## The starting design

The target is a transcriptional regulator from Vibrionaceae, possibly a single domain of it: MTLDTWLVSISNWYEAKQYDQIETLETLLYSAPNSVWGPALTDDQSKAIACWLDGCLRVFEHTKYHNTKKAYQTLQYASAKLEVAAFNSAADIDIKDWCLKRLQHLTVLSLEFCNQQQDQSTWNKKAHSLIEMHVKLMASLSWNESLNSSNTPNLMSPH

The starting design is a 64-residue minibinder: SKLKALLAMIENAVEGQKGKPDRIVALHKEFVEALYGLGFITKEEYELLLKNFKKYIKKKEEEK

Here is the predicted structure of the unmutated complex.
């Protein structure tokens, strides 16, 4: 599916205002073309990634009380896509910055979701694993060229 | 442990860098605040982590 075709399809889903049609939305989210996450920054790409993330959050909100497995998987899916985009060296810095901020927000949302679950023995393990993975990822960050030109940033020049 | 990992994350941002971008430090602080608010770190752990952020803030003010 091309980016233009995908944008039309996701826009039609939102314009239909049948937000209980969550399966159709899920199909669109998982069929989104790779250009949604860059590496090129375009107006269509910027609209598409925002629509895609909003769609993921709608699936999460729709399922979070009745299908906790799907709710958590949706947040993990969105986080994985944002992580790949944020650490793609070929991606535009504005895309990487946007994805990184949203990735951290999704991590916090995922941790909050874990705290809300009744089976704390299972969900607390997920939360602590997620914290450890996020901290390790954040410790490896490097994205500012102006910082790199005057100093070795800890992530781009890890010495 | 999660405290050790969090301290290492902050240290990496501070140690390897003159003029570390405010954005990276702000992201780390935001996450630590969220962890404290959600109960994943104790007040003692949070206060130790804040000392590390204070070091960065003081260093940045001296560069002005």
């Amino acid at each position: 599916m091309t980016l233009d075709t995908w944008l039309v399809s996701i826009s039609n889903w939102y314009e239909a205002k049948q937000y209980d049609q969550i399966e159709t939305l899920e199909t669109l989210l998982y069929s989104a073309p790779n250009s949604v996450w860059g590496p090129a920054l375009t107006d269509d790409q910027s609209k598409a990634i925002a629509c895609w993330l909003d769609g993921c959050l709608r699936v999460f909100e729709h399922t979070k009380y009745h299908n906790t497995k799907k709710a958590y998987q949706t947040l993990q899916y969105a986080s994985a896509k944002l992580e790949v985009a944020a650490f793609n060296s070929a991606a535009d810095i504005d895309i990487k910055d946007w994805c990184l901020k949203r990735l951290q927000h999704l991590t916090v949302l995922s941790l909050e979701f874990c705290n809300q679950q009744q089976d704390q023995s299972t969900w607390n393990k997920k939360a602590h694993s997620l914290i450890e993975m996020h901290v390790k990822l954040m410790a490896s960050l490097s994205w500012n060229e102006s910082l790199n030109s005057s100093n070795t940033p800890n992530l781009m020049s890890p010495h | 442990s999660k405290l050790k990992a969090l301290l290492a994350m902050i240290e990496n941002a501070v140690e390897g860098q003159k003029g570390k971008p405010d954005r990276i430090v702000a992201l780390h602080k935001e996450f630590v605040e969220a962890l404290y608010g959600l109960g994943f770190i104790t007040k003692e752990e949070y206060e130790l982590l804040l000392k590390n952020f204070k070091k960065y803030i003081k260093k940045k003010e001296e560069e002005k």

All structures and outcomes here are computed, with each mutation's effect inferred from a prediction rather than measured.

The binder's second helix lies against a helical face of the target. Along it, Arg23 forms a salt bridge with target Asp97, Leu27 and His28 meet target Met138, and Phe31, Ala34, Leu35 and Leu38 cover a largely nonpolar stretch around target Val108, Leu111 and Ile131. Phe40 follows in a loop, while Leu6 and Met9 of the first helix rest on target Val135. Throughout, residues numbered above 64 are the target's and the rest are the binder's. The parent is the best design so far.

## Candidate 1

The mutations are p.Lys18Leu, at a loop position with no stable target contact, and p.Arg23Ala, which removes the partner of target Asp97. The pair is expected to leave the strength of the complex about unchanged, so the parent stays. In a shifted pose, Leu18 grazes target Trp143 and Asn144, and Ala23 makes no lasting contact. The salt bridge seems dispensable in this setting.

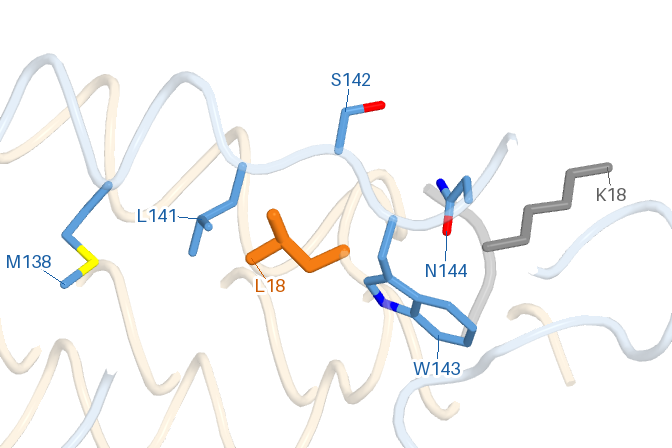
p.Lys18Leu near target Trp143 and Asn144, with the parent laid onto the new pose; the old side chain is gray, the new one orange and target residues blue. In every panel, a dashed line is a polar contact in that particular model; the text goes by what most predictions agree on, which may be fewer bonds.

## Candidate 2

Here p.Asn12Ser alters a first-helix residue that brushes target Ala139, and p.Phe31Val replaces the ring seated among target Gln104, Thr107, Val108, Leu111 and His134. Introduced into this binder, they are a large predicted setback for binding. No reliable pose emerges. Valine is probably too short to fill the ring's place, though neither mutation is tested alone.

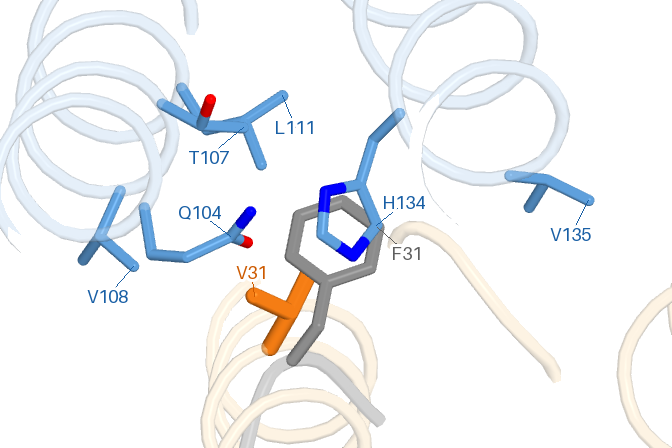
p.Phe31Val among target Gln104, Thr107, Val108, Leu111 and His134.

## Candidate 3

Consider p.Gly16Phe in the first helix and p.Lys29Tyr in the second, both at positions without a steady target contact. Relative to the parent, predicted affinity is raised, and both mutations are carried forward. The pose shifts and Phe16 skims target Trp143 and Ser146, while Tyr29 stays off the interface. Such light contacts hardly explain the gain; replacing a flexible glycine may steady the helix.

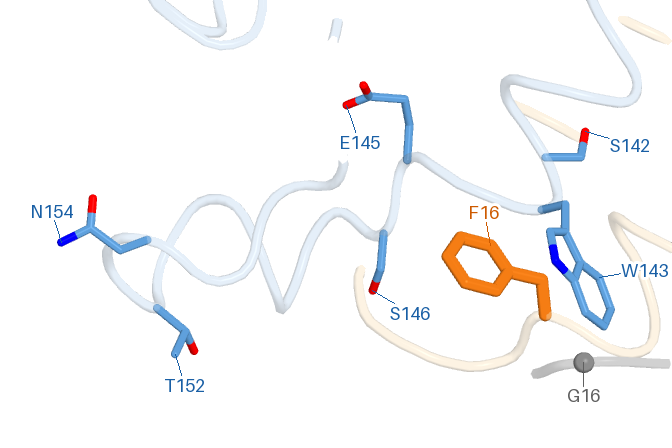
p.Gly16Phe near target Ser142, Trp143 and Ser146.

## Candidate 4

This candidate combines p.Asn12Met and p.Leu38Asn. Asn12 lightly touches target Ala139 and Ser142, while Leu38 lies against Leu111 and Glu112 and makes a backbone hydrogen bond to Asn115. Should the binder carry both, its affinity is predicted to fall sharply. Met12 still brushes Ala139, and Asn38 keeps only the hydrogen bond, suggesting that leucine's nonpolar packing is what is missed.

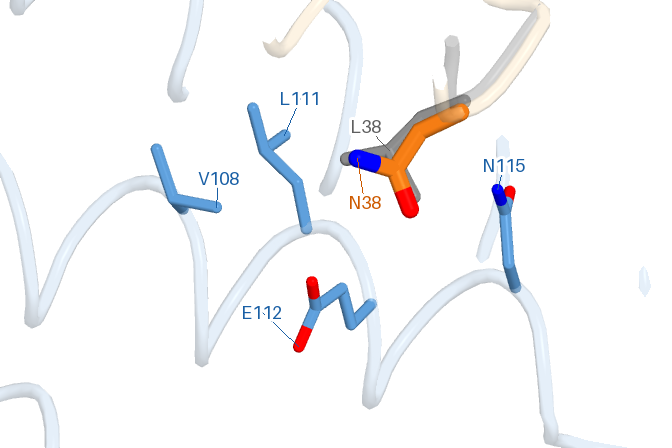
p.Leu38Asn beside target Leu111, Glu112 and Asn115.

## Candidate 5

With p.Phe16Thr and p.Leu38Lys, the binder gives up the ring near target Trp143 and the leucine on target Leu111. Predicted outcome: binder likely much looser than the parent. Thr16 makes no stable contact, and Lys38 meets Val108 and forms a salt bridge with Glu112. The pose moves, costing Leu6, Met9 and Phe31 some packing. An ion pair apparently cannot make up for these losses.

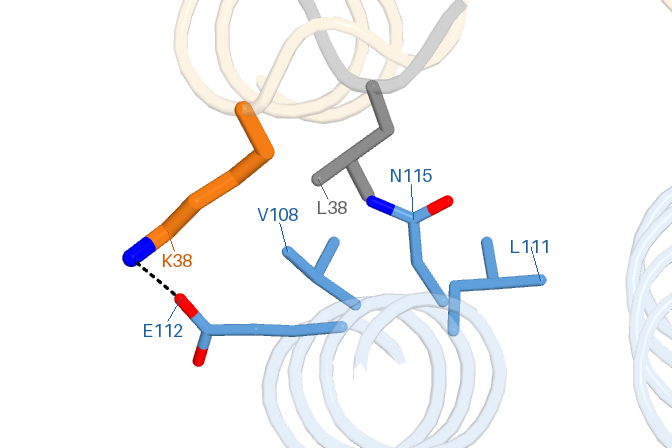
p.Leu38Lys beside target Val108, Leu111 and Glu112.

## Candidate 6

The loop takes p.Gly19Asn and p.Lys20Leu, where Gly19 grazes target Ser146 and Lys20 has no regular partner. According to the prediction, the binder is about as good at holding the target as before, and the parent stays. Asn19 is free of the target, and Leu20 rests on Ser142. As the pose shifts, the first helix trades contacts at target Met138 and Ala139 for others at Glu132, Val135 and Lys136, so gains and losses may cancel.

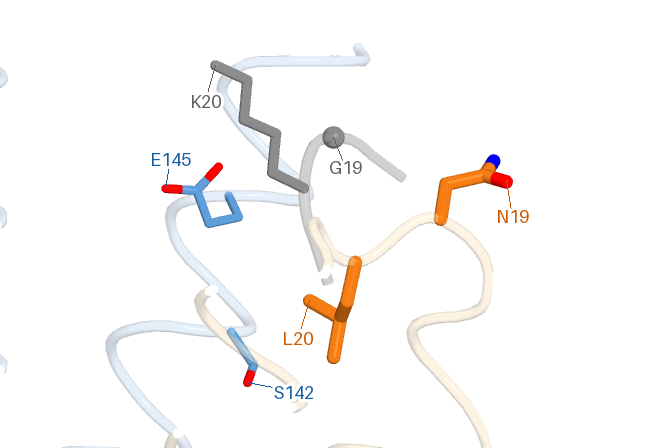
p.Lys20Leu and p.Gly19Asn near target Ser142 and Glu145, with the parent laid onto the new pose.

## Candidate 7

Both p.Leu38Tyr and p.Phe40Trp enlarge residues that meet target Leu111 and Asn115, with Phe40 also covering Ala127 and Ile131. The pair is expected to weaken the complex greatly. The binder cannot be placed with confidence, perhaps because this end of the site lacks room for both larger side chains.

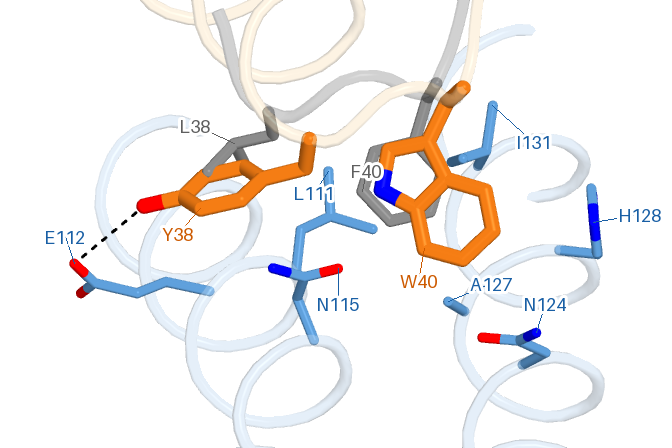
p.Phe40Trp and p.Leu38Tyr among target Leu111, Asn115, Ala127 and Ile131.

## Candidate 8

Next, p.Gly19Phe adds a ring to the loop near target Ser146, and p.Leu38Ser shortens the residue on target Leu111 and Glu112. In this binder, they are a major setback for modelled binding. No dependable pose is found. Small, polar serine probably leaves Leu111 poorly covered, although Phe19 may also contribute.

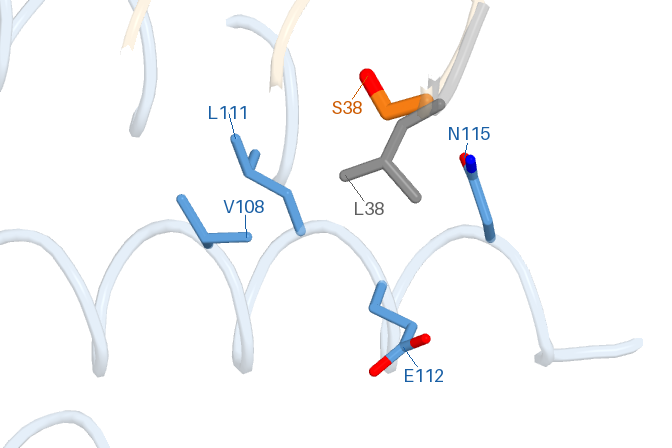
p.Leu38Ser by target Leu111 and Glu112, with the candidate laid onto the parent's pose.

## Candidate 9

Consider p.Ile24Val, at a second-helix residue skimming target Ser142 and Glu145, with p.Phe40Met, at the ring spanning Leu111, Asn115, Ala127 and Ile131. Computed affinity drops far below the parent's. In an altered pose, Val24 settles on Ser142, Met40 retains only Leu111, and Met9 and Leu27 lose some packing. A flexible methionine seems a poor substitute for the broad ring.

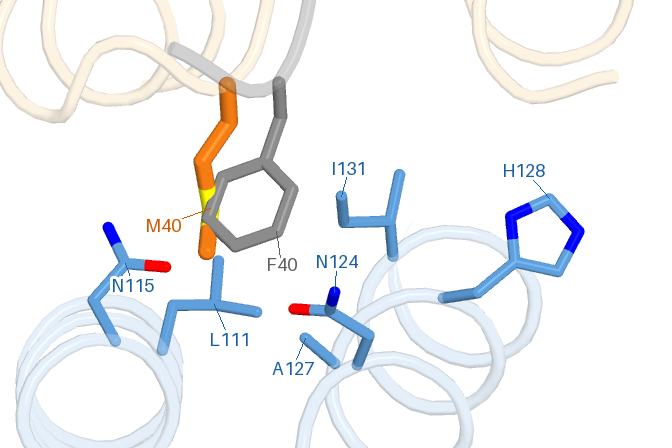
p.Phe40Met among target Leu111, Asn115, Ala127 and Ile131.

## Candidate 10

Here p.Phe16Asp puts a charge where the ring brushes target Trp143 and Ser146, and p.Leu38Ala trims the side chain lying on Leu111 and Glu112. With both in place, affinity is predicted to fall steeply. There is no trustworthy pose to inspect. Alanine is nonpolar and suits a helix, so position 38 may need reach as well, but the effect of Asp16 cannot be separated.

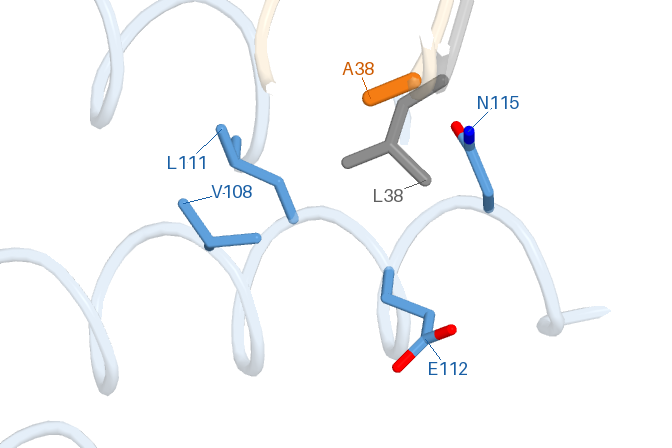
p.Leu38Ala by target Leu111 and Glu112, with the candidate laid onto the parent's pose.

## Candidate 11

In the first helix, p.Lys2Ala and p.Leu6Phe replace residues resting on target Ile131 and Val135, respectively. Modelled outcome: binder likely looser than the parent. Ala2 now meets Glu132, and Phe6 stays on Val135. The bigger ring finds no new partner, and losing lysine's long chain over Ile131 may be the cost.

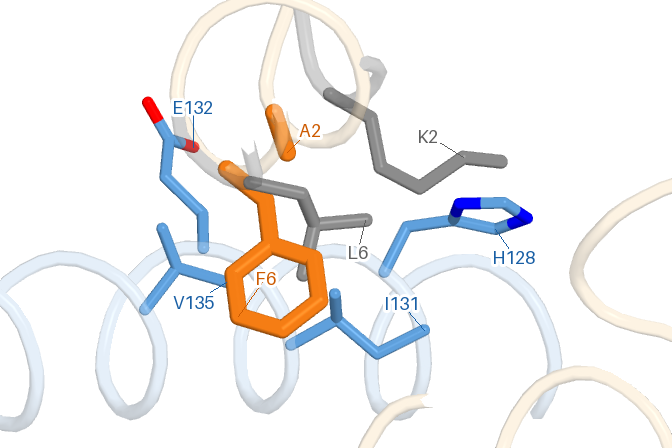
p.Leu6Phe and p.Lys2Ala against target Ile131, Glu132 and Val135.

## Candidate 12

The loop receives p.Gly19Trp and p.Lys20Tyr, at positions whose only contact is Gly19's faint one with target Ser146. The prediction makes this binder worse at holding the target. The pose changes, with Trp19 just reaching Ser157 and Tyr20 grazing Met138 and Leu141. Neither ring appears to bury enough surface to repay its bulk.

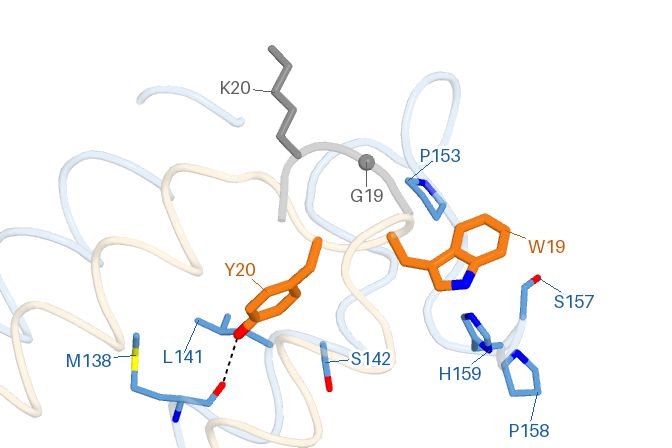
p.Gly19Trp and p.Lys20Tyr near target Met138, Leu141 and Ser157, with the parent laid onto the new pose.

## Candidate 13

The second helix takes p.Leu27Trp and p.Glu30Gly. Leu27 sits among target Leu100, Lys101, Gln104 and Met138, and Glu30 brushes Gln104. The pair is expected to weaken the complex. Trp27 adds a hydrogen bond to Gln104 but loses Lys101, Gly30 has no partner, and Met9 leaves target Ala139. A glycine within the helix may destabilize it, obscuring the tryptophan's own effect.

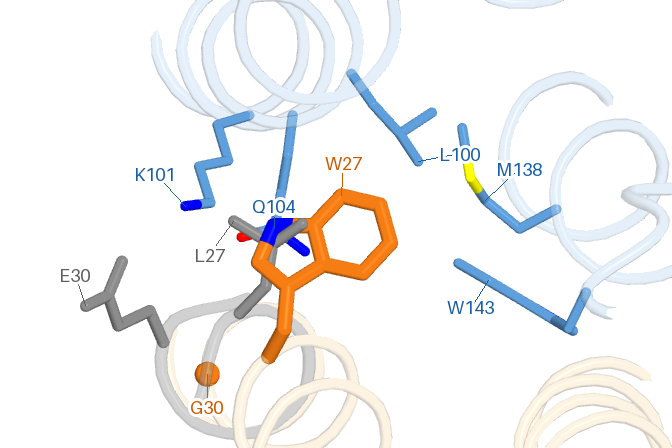
p.Leu27Trp and p.Glu30Gly near target Leu100, Lys101, Gln104 and Met138.

## Candidate 14

Now p.Phe31Gln replaces the ring lodged by target Val108 and His134, and p.Leu35Tyr replaces the leucine on target Ile131. Together they are a severe predicted setback for binding. The pose is left uncertain. As with valine in candidate 2, losing the central ring is a plausible cause, though Tyr35 could also crowd the interface.

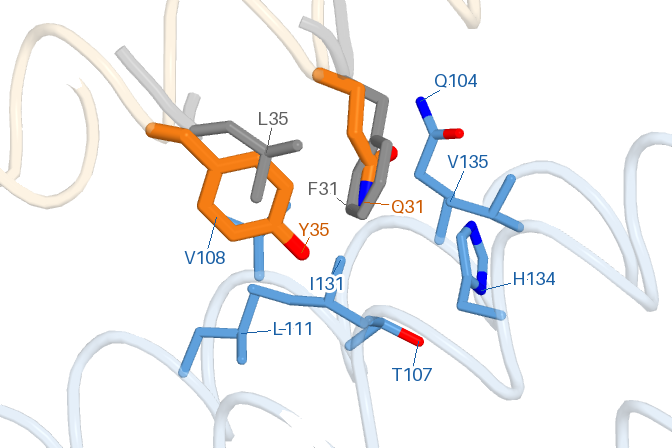
p.Phe31Gln and p.Leu35Tyr near target Val108, Ile131 and His134, with the candidate laid onto the parent's pose.

## Candidate 15

Consider p.Gly19Tyr, in the loop by target Ser146, with p.Leu27Trp, at the leucine contacting Leu100, Lys101, Gln104 and Met138. Predicted affinity is raised, and this candidate becomes the parent.

In a shifted pose, Tyr19 lies against target Ile93, Asp97 and Trp143 and hydrogen bonds to Asp97. Trp27 spans Asp97, Leu100, Lys101 and Met138, and Glu30 gains a salt bridge to Lys101, although Met9 leaves Ala139. Tyrosine seems suited to this mixed patch, offering a ring to the nonpolar residues and a hydroxyl to the acid. The contrast with candidate 13 could reflect Tyr19, the retained Glu30 or both.

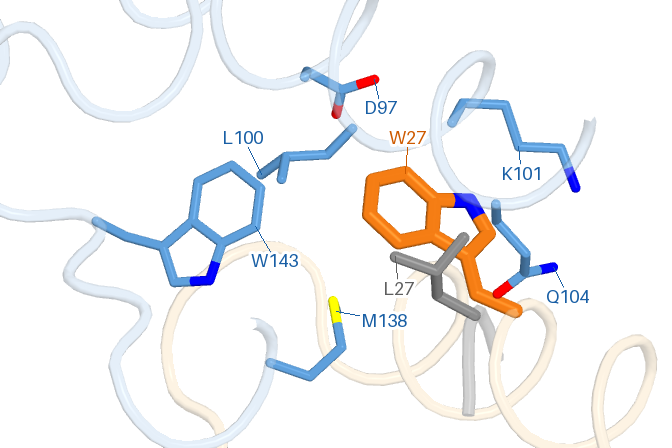
p.Leu27Trp among target Asp97, Leu100, Lys101 and Met138.

## Candidate 16

The reversion p.Trp27Leu removes the ring stretching from target Asp97 to Met138, and p.His28Gln changes its neighbour, also on Met138. Should the binder carry both, its computed affinity will fall a long way. Leu27 resumes its earlier contacts, and Gln28 only grazes Met138. The pose shifts, and Tyr19 loses Ile93, Trp143 and its hydrogen bond, so one or both of the replaced rings may help position the loop.

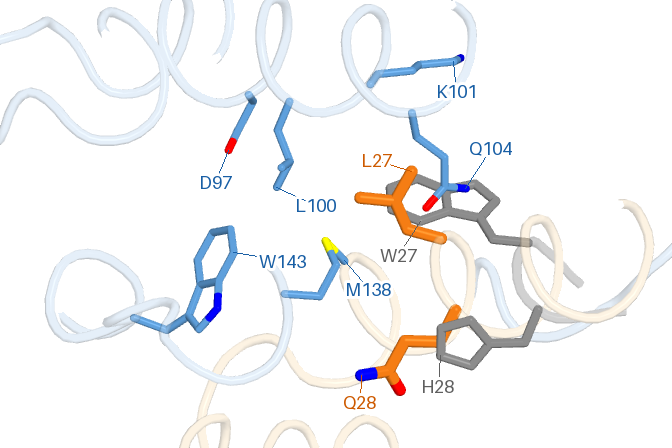
p.Trp27Leu and p.His28Gln near target Asp97, Leu100, Gln104 and Met138.

## Candidate 17

Here p.Leu7His, at a first-helix position off the interface, accompanies p.His28Gln, at the contact with target Met138. Predicted outcome: binder likely far looser than the parent. Gln28 skims Gln104 and Met138, and His7 stays clear. Binder Asn12 gains hydrogen bonds to the target backbone, but Tyr19 loses its bond to Asp97, and Lys2 and Arg23 lose packing. Glutamine may support the arrangement less well, or His7 may disturb the binder's fold.

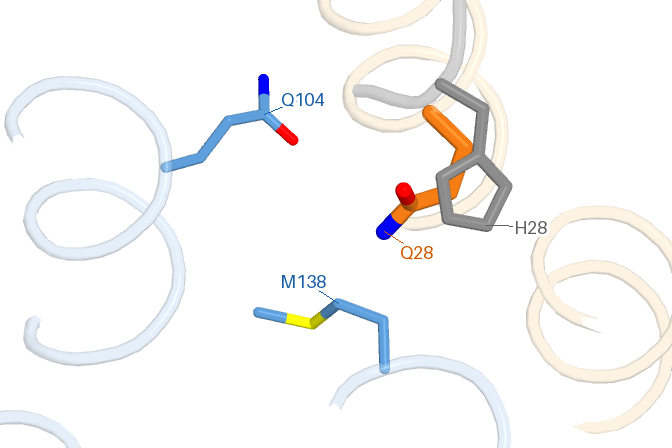
p.His28Gln beside target Gln104 and Met138.

## Candidate 18

This time p.His28Gln, again at target Met138, comes with p.Lys20Leu, at a loop lysine lightly touching target Asp97. According to the prediction, the binder becomes much worse at holding the target. Gln28 keeps Met138 and hydrogen bonds to Ser142, while Leu20 settles on Ser142 and Glu145. Phe16 and Ile24 gain packing in the new pose, but Tyr19 loses Ile93 and its bond to Asp97. Leucine may draw the loop toward a competing patch.

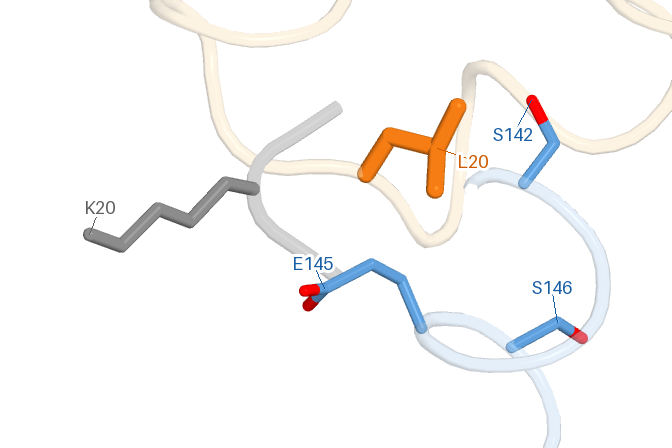
p.Lys20Leu near target Ser142, Glu145 and Ser146, with the parent laid onto the new pose.

## Candidate 19

The mutations p.Leu7His and p.Lys20Leu replace a leucine with no stable target contact and the lysine near target Asp97. They are expected to weaken the complex substantially. His7 remains off the target, and Leu20 again finds Ser142. The pose shifts and Arg23 pairs with target Glu145, while Tyr19 loses Ile93 and its hydrogen bond. Leu20 is tolerated in candidate 6, so it may be costly only when there is a Tyr19 contact to disrupt. No single mutation accounts for all of candidates 17 to 19.

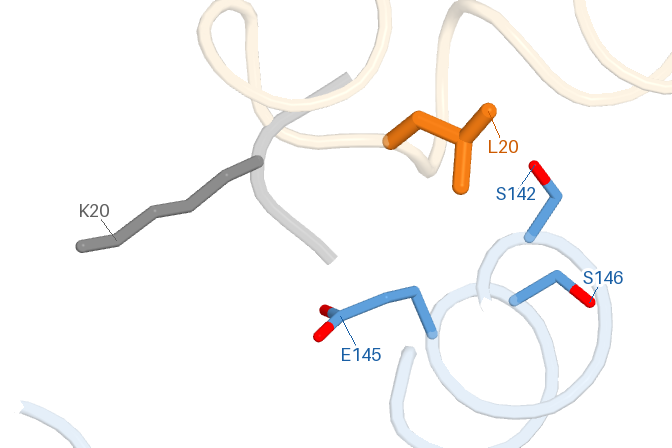
p.Lys20Leu beside target Ser142 and Glu145, with the parent laid onto the new pose.

## The final design

The best design is candidate 15, which carries p.Gly16Phe, p.Gly19Tyr, p.Leu27Trp and p.Lys29Tyr: SKLKALLAMIENAVEFQKYKPDRIVAWHYEFVEALYGLGFITKEEYELLLKNFKKYIKKKEEEK

Its interface is confidently modelled, and it is predicted to bind far better than the starting design.

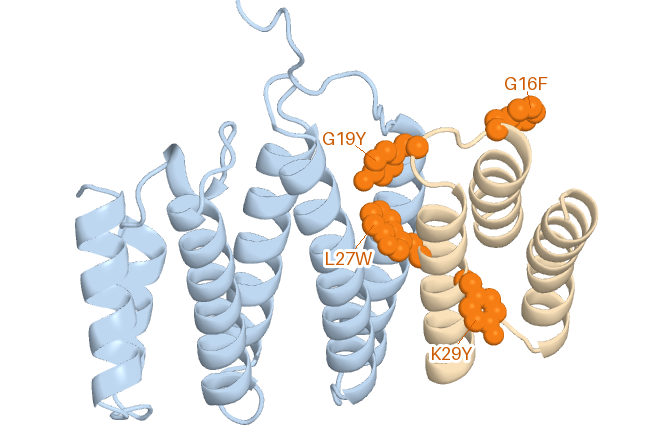
The final complex, with the target pale blue, the binder pale orange and side chains that differ from the start as orange spheres.

## What this target wants

The predictions favor a closely fitted nonpolar core on the binder: Phe31 against target Val108 and His134, Leu38 against Leu111 and Glu112, and Phe40 across Leu111, Ala127 and Ile131. Every candidate altering one of these fares far worse, whether the replacement is smaller, larger, polar or charged. Because mutations come in pairs, each position's role remains an inference. Binder Lys2, Leu6, Met9, Ala34 and Leu35 supply the surrounding packing.

At the other end of the site, the predictions favor aromatic side chains backed by polar contacts. Tyr19 reaches target Ile93, Asp97 and Trp143, Trp27 and His28 cover Met138, and Arg23 and Glu30 pair with target Asp97 and Lys101. Phe16 and Tyr29 are favored together, though their contacts do not show why.

The predictions argue against combinations that put glycine at position 30, glutamine at 28 or histidine at 7, and against leucine at 20 once Tyr19 is present. New contacts around target Ser142 and Glu145 are not expected to compensate for unseating that tyrosine.